Client: The target is an RGS domain-containing protein from Bilateria. Where does the minibinder sit on it?

Target sequence: MMRSTAGRNLFREFLRTEYSEENLLFWLACEDLKNEQNKKLVEEKARTIYEDYISILSPKEVSLDSRVREVINRNLLDPTPHMYEDAQLQIYTLMHRDSFPRFLNSQVFKTLLESTEESTNDS

Starting binder sequence: SRAAALRALLARIIRKVRSVKDPKHLIALVVLGMREFGIGATDEEILELMSEALGMSPAEIKREYKELYREYGREGFRRLREAVVRLLAQ

Here is the predicted structure of the unmutated complex.
């Protein structure tokens, strides 16, 4: 999605202004979980993701289809690094379809492009 | 049965925290205790059991929990979880 650290930070800031930063944070947490090799840490990270982003009690709950949510619920007893992959894809697709086009048309991104064009025109 | 085990756990937690006068803290401690010791339980299951036992609607329980979480944040809730673990170890 974003190749630069500056670009990703701007996208996160944009999402914050739209009250949807939780989507990116969830996506990143799921990536981190997939790379975890320690079984105890897998359990801990998976339960943290559930409590922060999946739980109906969470103020940062992400929006998921009921079928995707059912898969997650079945895996709560014995979490795996991959238990969130379908949810992660759904949230990525939502961000790519909805949030990212709005970001590309935002003033925050246009200012970045102007900075980049200024730098390349400097002779 | 799993349902019976979760109800028994809930009753034990409620008995340990019933002296807590603030409903938000009582609700938070019960949720956190159920999460800690009711392995595999979803929050939907916990809310349903709490609604039955406490005579509160799921919506009321959710509201009280979310209001306290907004005040305390993740670190505050980590400390609340530690407190309920200590209470149940007695």
């Amino acid at each position: 999605m974003m190749r630069s650290t500056a670009g990703r930070n701007l996208f996160r800031e944009f999402l914050r202004t739209e009250y949807s930063e939780e989507n990116l944070l969830f996506w990143l947490a799921c990536e981190d979980l997939k790379n975890e090799q320690n079984k105890k840490l897998v359990e801990e990270k998976a339960r943290t993701i559930y409590e922060d982003y999946i739980s109906i009690l969470s103020p940062k709950e992400v929006s998921l289809d009921s079928r995707v949510r059912e898969v997650i619920n079945r895996n709560l007893l014995d979490p795996t690094p991959h238990m969130y992959e379908d949810a992660q894809l759904q949230i990525y697709t939502l961000m790519h379809r909805d949030s990212f086009p709005r970001f590309l048309n935002s003033q925050v991104f246009k200012t970045l492009l102007e900075s980049t064009e200024e730098s390349t025109n400097d002779s | 049965s799993r349902a019976a085990a979760l109800r028994a756990l809930l009753a034990r937690i409620i008995r340990k925290v019933r002296s807590v006068k603030d409903p938000k803290h009582l609700i938070a401690l019960v949720v956190l205790g159920m999460r800690e010791f009711g392995i595999g339980a979803t929050d939907e299951e916990i809310l349903e059991l709490m609604s039955e036992a406490l005579g509160m609607s799921p919506a009321e329980i959710k509201r009280e929990y979310k209001e306290l979480y907004r005040e305390y944040g993740r670190e505050g809730f980590r400390r609340l979880r530690e407190a309920v673990v200590r209470l149940l170890a007695q």

Consultant: The 90-residue helical binder covers a site made of target helices and their adjoining loops, with both charged and nonpolar side chains. All the structures and outcomes here are computed predictions, with no experimental test behind them.

Client: Take the starting binder as the reference, to be replaced whenever a design does better. What does methionine in place of Val31 do?

Consultant: It is predicted to diminish binding sharply. Val31, on binder helix 2, rests against target Leu57, whereas the mutant has no reliably placed complex. The longer side chain may not fit there.

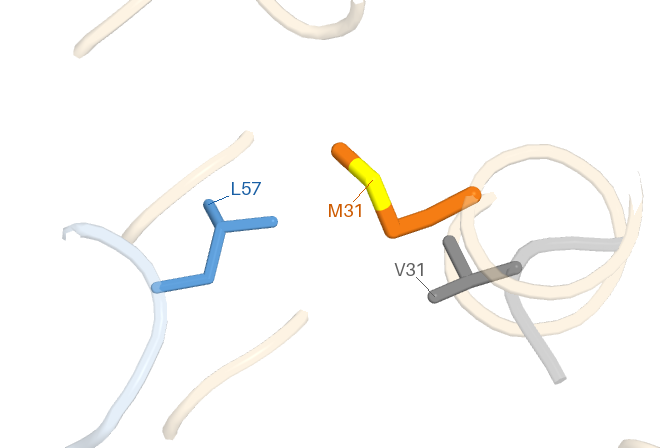
Methionine in place of Val31 near target Leu57, with the old side chain gray, the new one orange and the target blue. Here and below, any dashes link polar atoms that lie close in one sampled model; the text goes by what most predictions agree on, which may be fewer bonds.

Client: And glycine in place of Arg35?

Consultant: That design comes out far behind in the prediction. Arg35, also on helix 2, lies against target Glu51 and hydrogen-bonds to target Ser55. With glycine, the binder's position becomes uncertain, perhaps because those side-chain contacts are gone.

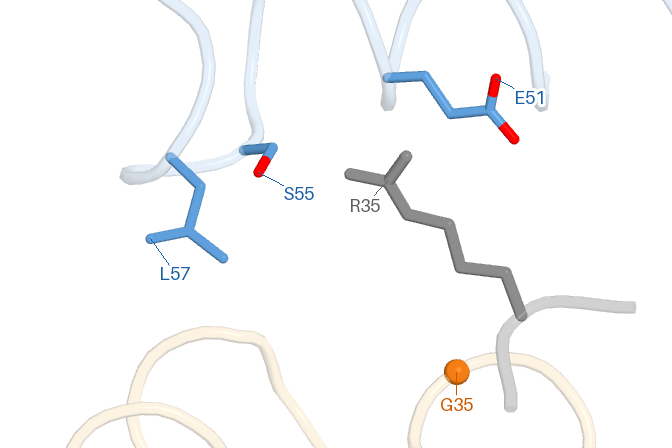
Glycine in place of Arg35, with target Glu51, Ser55 and Leu57.

Client: What about phenylalanine in place of Tyr69?

Consultant: Predicted binding is essentially unchanged. Either ring on helix 4 meets target Pro59, so the hydroxyl seems dispensable. The reference keeps tyrosine.

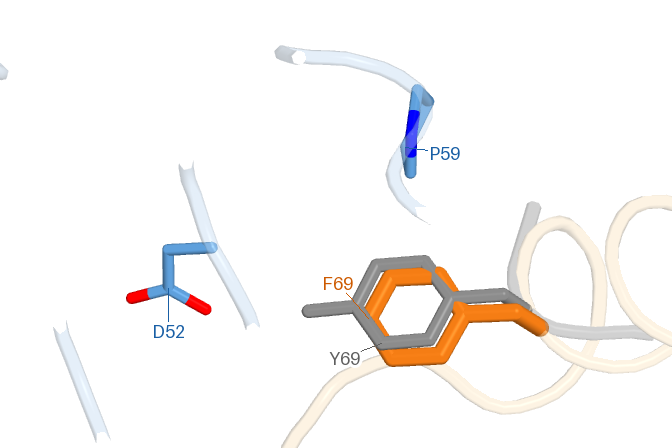
Phenylalanine in place of Tyr69, with target Asp52 and Pro59.

Client: Valine in place of Leu47?

Consultant: This is predicted to boost binding, and the design becomes the reference. Leu47 on helix 3 touches target Ile56 and Leu57. Valine keeps only the Leu57 contact, while binder Lys62 now reaches Ile56. A smaller side chain may let this target loop settle more comfortably.

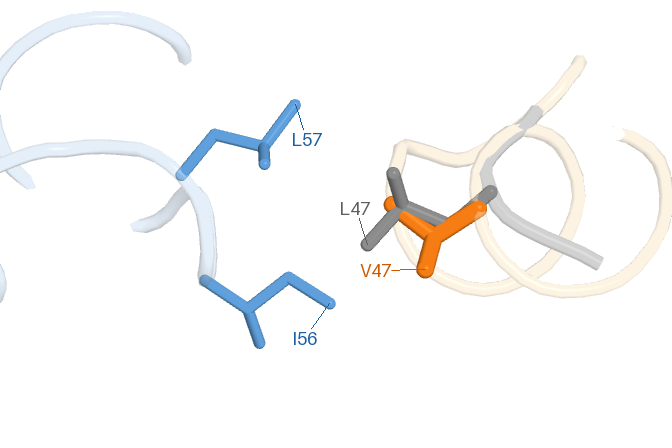
Valine in place of Leu47, with target Ile56 and Leu57.

Client: How about methionine in place of Arg35, together with tyrosine in place of Arg74?

Consultant: The pair is predicted to destabilize the complex severely. In the reference, Arg35 touches target Glu51, and Arg74 on helix 5 forms a salt bridge with target Asp52. No convincing arrangement emerges for the mutant. Removing positive charges beside acidic residues is a plausible cause, but neither mutation can be blamed alone.

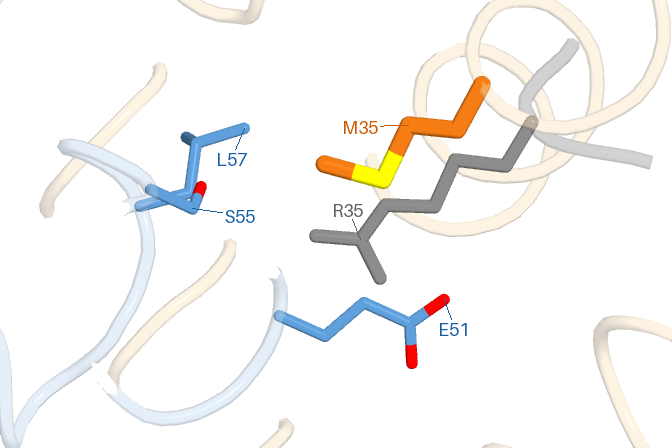
Methionine in place of Arg35, with target Glu51, Ser55 and Leu57.

Client: Valine in place of Thr42?

Consultant: It comes out level in the prediction, so threonine stays. Both residues, similar in shape, contact target Asn73 from a binder loop, suggesting that the hydroxyl adds little.

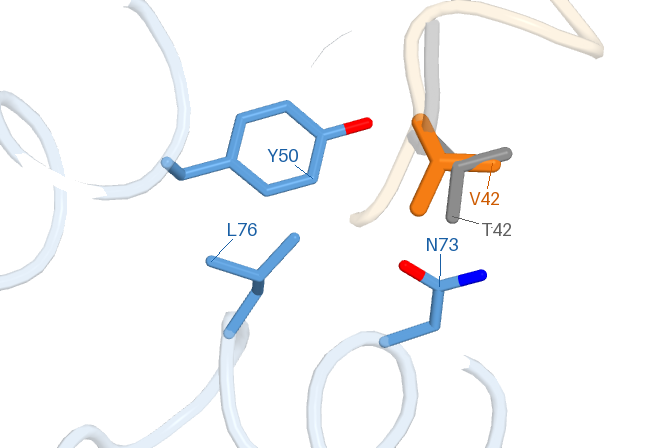
Valine in place of Thr42, with target Tyr50, Asn73 and Leu76.

Client: What happens with leucine in place of Arg35?

Consultant: Binding is predicted to diminish greatly. Arginine's contact with target Glu51 gives way to an uncertain binding mode. Leucine suits helices, but apparently cannot replace a long, positively charged side chain here.

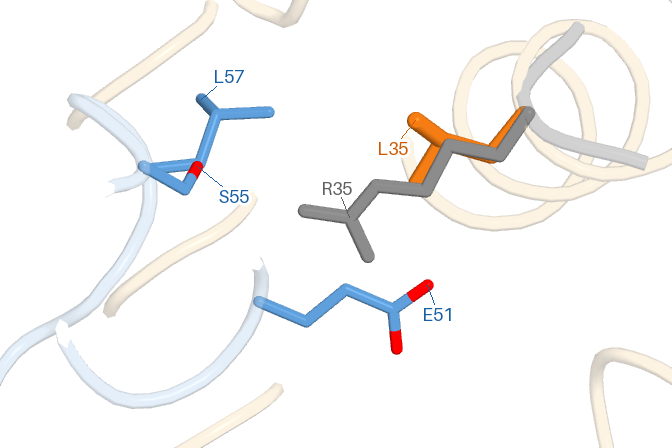
Leucine in place of Arg35, overlaid on the earlier design's pose, with target Glu51, Ser55 and Leu57.

Client: And histidine in place of Tyr65?

Consultant: This mutation is predicted to stabilize the complex, and it joins Val47 in the reference. On helix 4, histidine keeps tyrosine's contact with target Leu57 and adds a hydrogen bond to that residue's backbone, which may help anchor the loop. Elsewhere, binder Glu36 gains a salt bridge with target Arg47, and binder Lys66 gains contacts with target Ser58 and Pro59.

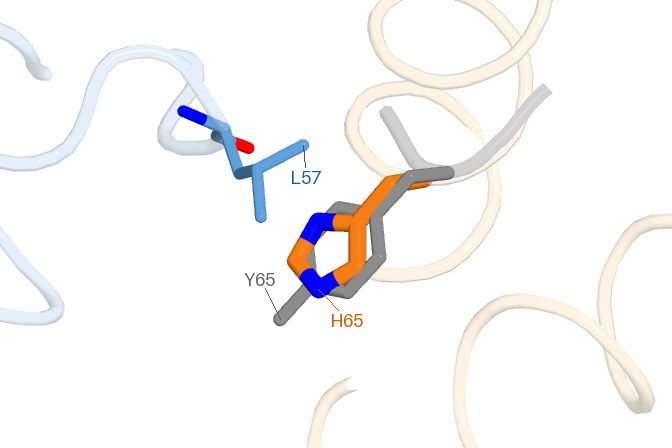
Histidine in place of Tyr65, with target Leu57.

Client: Asparagine in place of Arg35, plus tryptophan in place of Lys66?

Consultant: In the prediction, that design falls far behind. Reference Arg35 contacts target Glu51 and hydrogen-bonds to Ser55, while Lys66 on helix 4 runs along target Leu57, Ser58 and Pro59. The mutant cannot be placed with confidence. Losing Arg35 could be enough to explain this, so tryptophan's own effect is unknown.

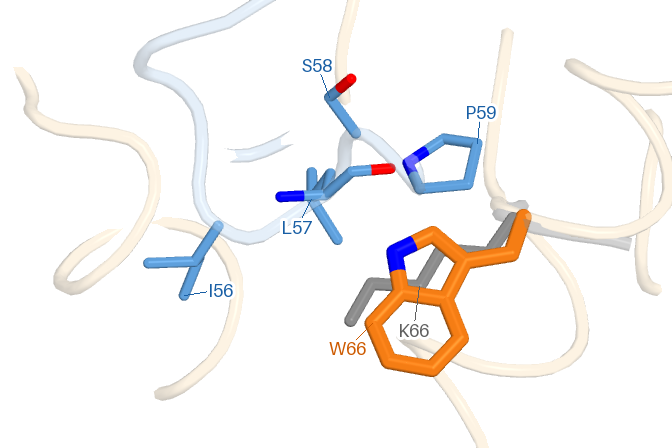
Tryptophan in place of Lys66, with target Ile56, Leu57, Ser58 and Pro59.

Client: What about threonine in place of Arg35?

Consultant: It is predicted to destabilize the complex greatly, leaving no dependable pose. Although polar, threonine is probably too short to reach target Glu51 and Ser55 as arginine does, and it lacks the charge.

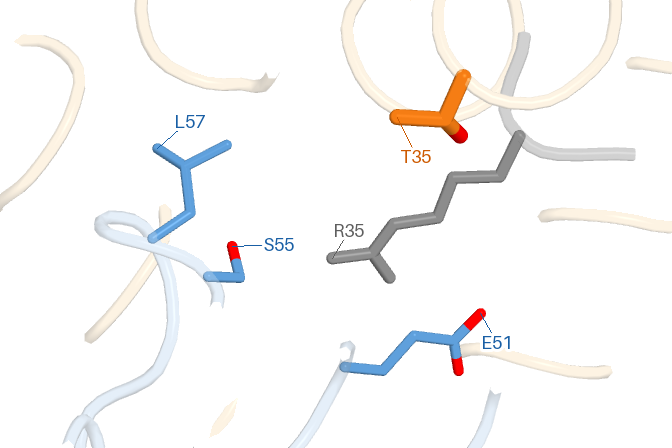
Threonine in place of Arg35, with target Glu51, Ser55 and Leu57.

Client: Tryptophan in place of Tyr69?

Consultant: Predicted binding holds about steady, and the reference stands. Tyr69 by now hydrogen-bonds to target Asp52 as well as touching Pro59. Tryptophan keeps only the proline contact, and binder Glu36 loses its bridge to target Arg47. An aromatic ring against the proline seems sufficient.

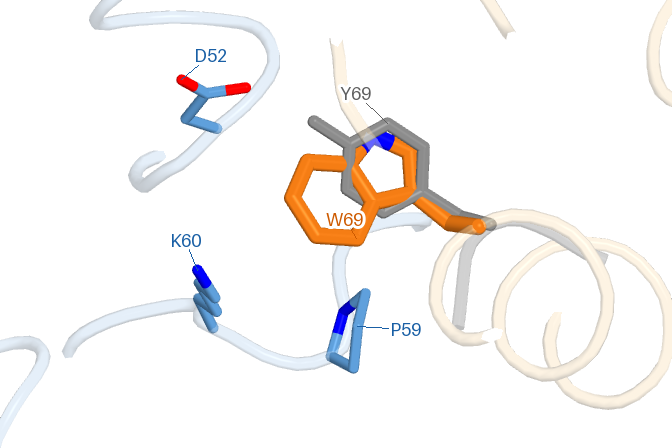
Tryptophan in place of Tyr69, with target Asp52, Pro59 and Lys60.

Client: How does isoleucine in place of Val31 fare?

Consultant: It comes out behind in the prediction. Both residues touch target Leu57, so the contacts alone do not explain the loss. Together with the methionine result, it suggests little room for anything larger than valine.

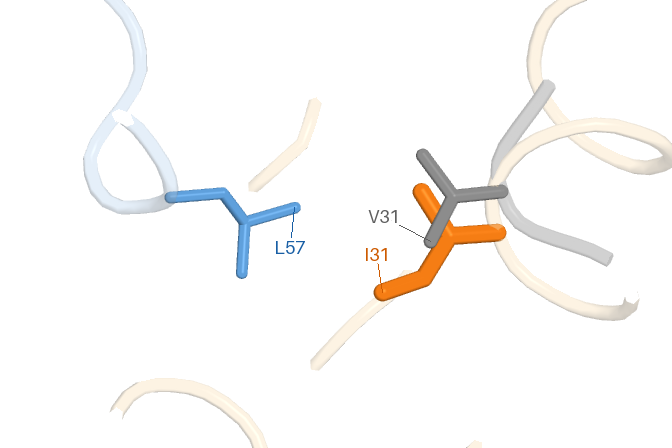
Isoleucine in place of Val31, with target Leu57.

Client: Phenylalanine in place of Thr42?

Consultant: That is predicted to diminish binding severely. Threonine sits against target Asn73, but with phenylalanine the binder finds no clear placement. Since valine is tolerated, bulk is a likelier problem than lost polarity.

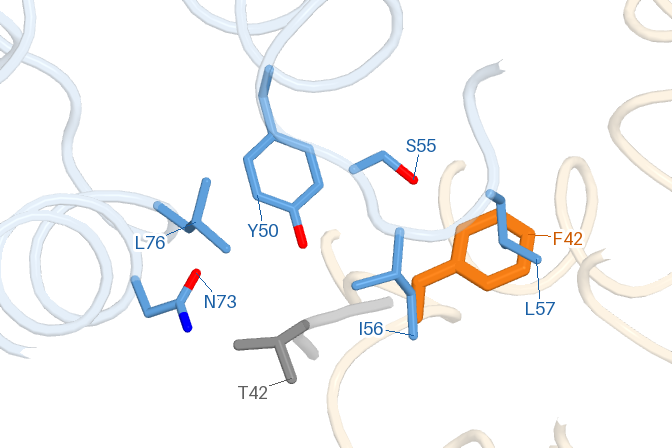
Phenylalanine in place of Thr42, overlaid on the earlier design's pose, with target residues including Tyr50, Asn73 and Leu76.

Client: What about isoleucine in place of Lys62, with glutamate in place of Arg78?

Consultant: Together they are predicted to boost binding, and both enter the reference. Ile62 on helix 4 keeps lysine's contacts with target Ile56 and Leu57, offering them a fully nonpolar partner. On helix 5, Arg78 has no consistent target contact, whereas Glu78 forms a salt bridge with target Arg47, despite lying near the like-charged target Glu51.

Nearby, binder Arg74 gains a bridge to Glu51 but also approaches the positive Arg47, binder Arg81 comes against Arg47, and binder Glu36 loses its bridge. Either mutation, or both, could account for the gain.

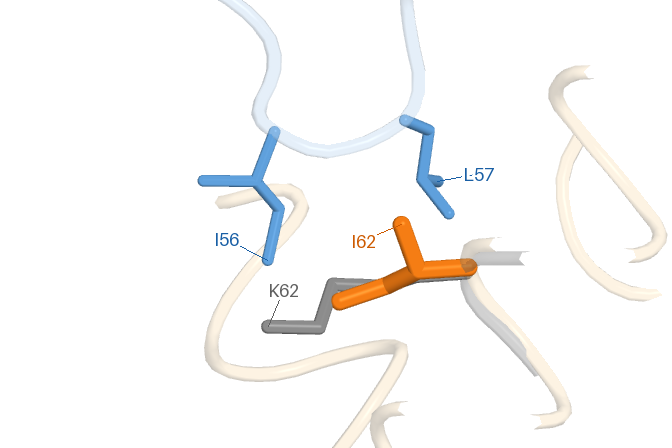
Isoleucine in place of Lys62, with target Ile56 and Leu57.

Client: Valine in place of Thr42, combined with alanine in place of Asp43?

Consultant: This design comes out far behind in the prediction. Val42 still touches target Asn73. Ala43, on helix 3, retains the backbone hydrogen bond to target Tyr50 and contacts with Ser55 and Leu57, but loses aspartate's hydrogen bond to Ser55 and its packing against Tyr50. Binder Arg35 also loses contact with target Glu51, and binder Ile62 with Leu57. Valine's earlier neutrality points toward alanine as the cause.

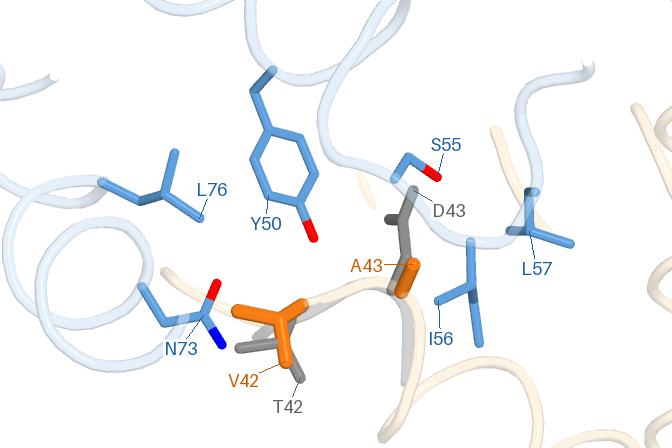
Alanine in place of Asp43 and valine in place of Thr42, with target residues including Tyr50, Ser55 and Asn73.

Client: And alanine in place of Val30?

Consultant: The prediction is about even, so valine stays. Neither residue on helix 2 makes a lasting target contact. Binder Arg74 loses its bridge to target Glu51 and binder Arg81 its contact with target Arg47, perhaps offset by Arg74 also leaving Arg47's like charge.

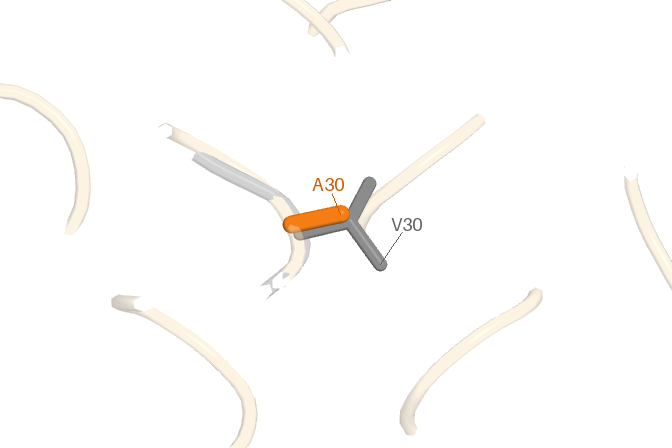
Alanine in place of Val30, with no target residue near enough to draw.

Client: What does alanine in place of Asp43 do by itself?

Consultant: It is predicted to destabilize the complex greatly. The backbone bond to target Tyr50 again survives, but the packing against it goes, and neither binder position 43 nor Arg35 now hydrogen-bonds to target Ser55. Aspartate's side chain appears to organize the polar contacts around that serine.

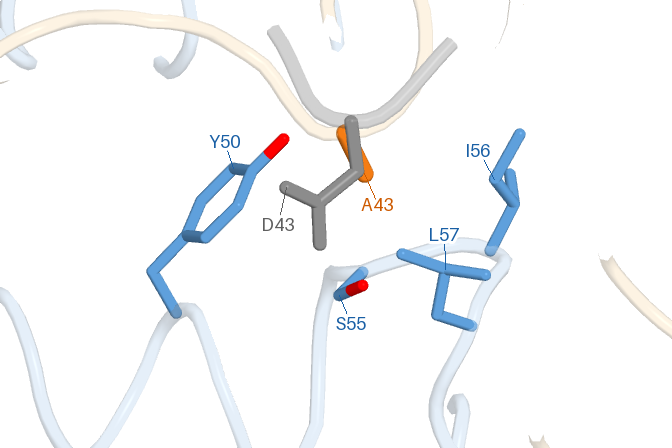
Alanine in place of Asp43, with target Tyr50, Ser55, Ile56 and Leu57.

Client: And glutamine in place of Leu32, alongside alanine in place of Asp43?

Consultant: The pair is predicted to diminish binding, though less than Ala43 alone, and is not kept. Leu32 on helix 2 has no regular target partner, while Gln32 hydrogen-bonds to target Glu51. Binder Arg35 gains a salt bridge to Glu51, Thr42 reaches target Leu76, and Ala43 stays against target Tyr50. However, both hydrogen bonds to target Ser55 are missing, as is Ile62's contact with target Leu57. Glutamine seems to compensate only partly.

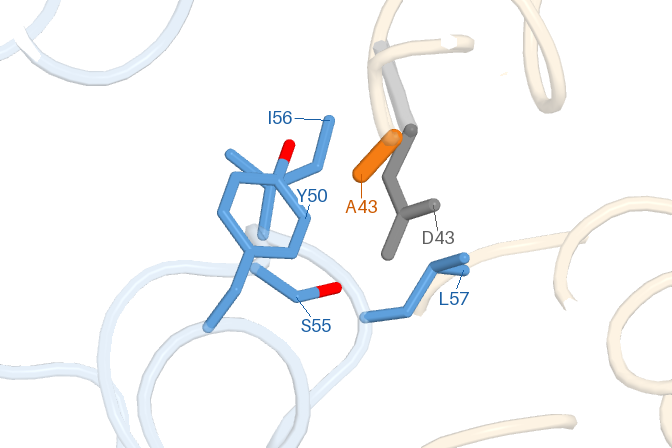
Alanine in place of Asp43 in this paired design, with target Tyr50, Ser55, Ile56 and Leu57.

Client: Which design is best overall?

Consultant: The one carrying Val47, Ile62, His65 and Glu78. It comes out far ahead of the start in the prediction, with a confidently modelled interface.

Final binder sequence: SRAAALRALLARIIRKVRSVKDPKHLIALVVLGMREFGIGATDEEIVELMSEALGMSPAEIIREHKELYREYGREGFERLREAVVRLLAQ

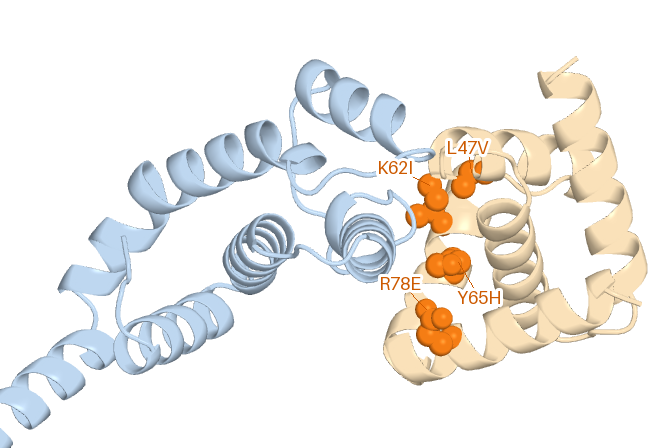
The whole final complex, with the target pale blue, the binder pale orange and side chains that differ from the start as orange spheres.

Client: So what does this target want from a binder?

Consultant: The predictions favor a compact nonpolar surround for target Leu57, made of binder Val31, Val47 and Ile62, with His65 hydrogen-bonding to its backbone. They favor keeping binder Arg35 and Asp43, which both hydrogen-bond to target Ser55. Binder position 42 suits a small branched residue, while position 69 accepts different aromatic rings against target Pro59.

On helix 5, the favored design pairs Arg74 with target Glu51 and Asp52, Arg81 with Glu51, and Glu78 with target Arg47, though their separate contributions are unresolved. The predictions argue against adding bulk at binder position 31 or 42, replacing Arg35, or trimming Asp43 to alanine.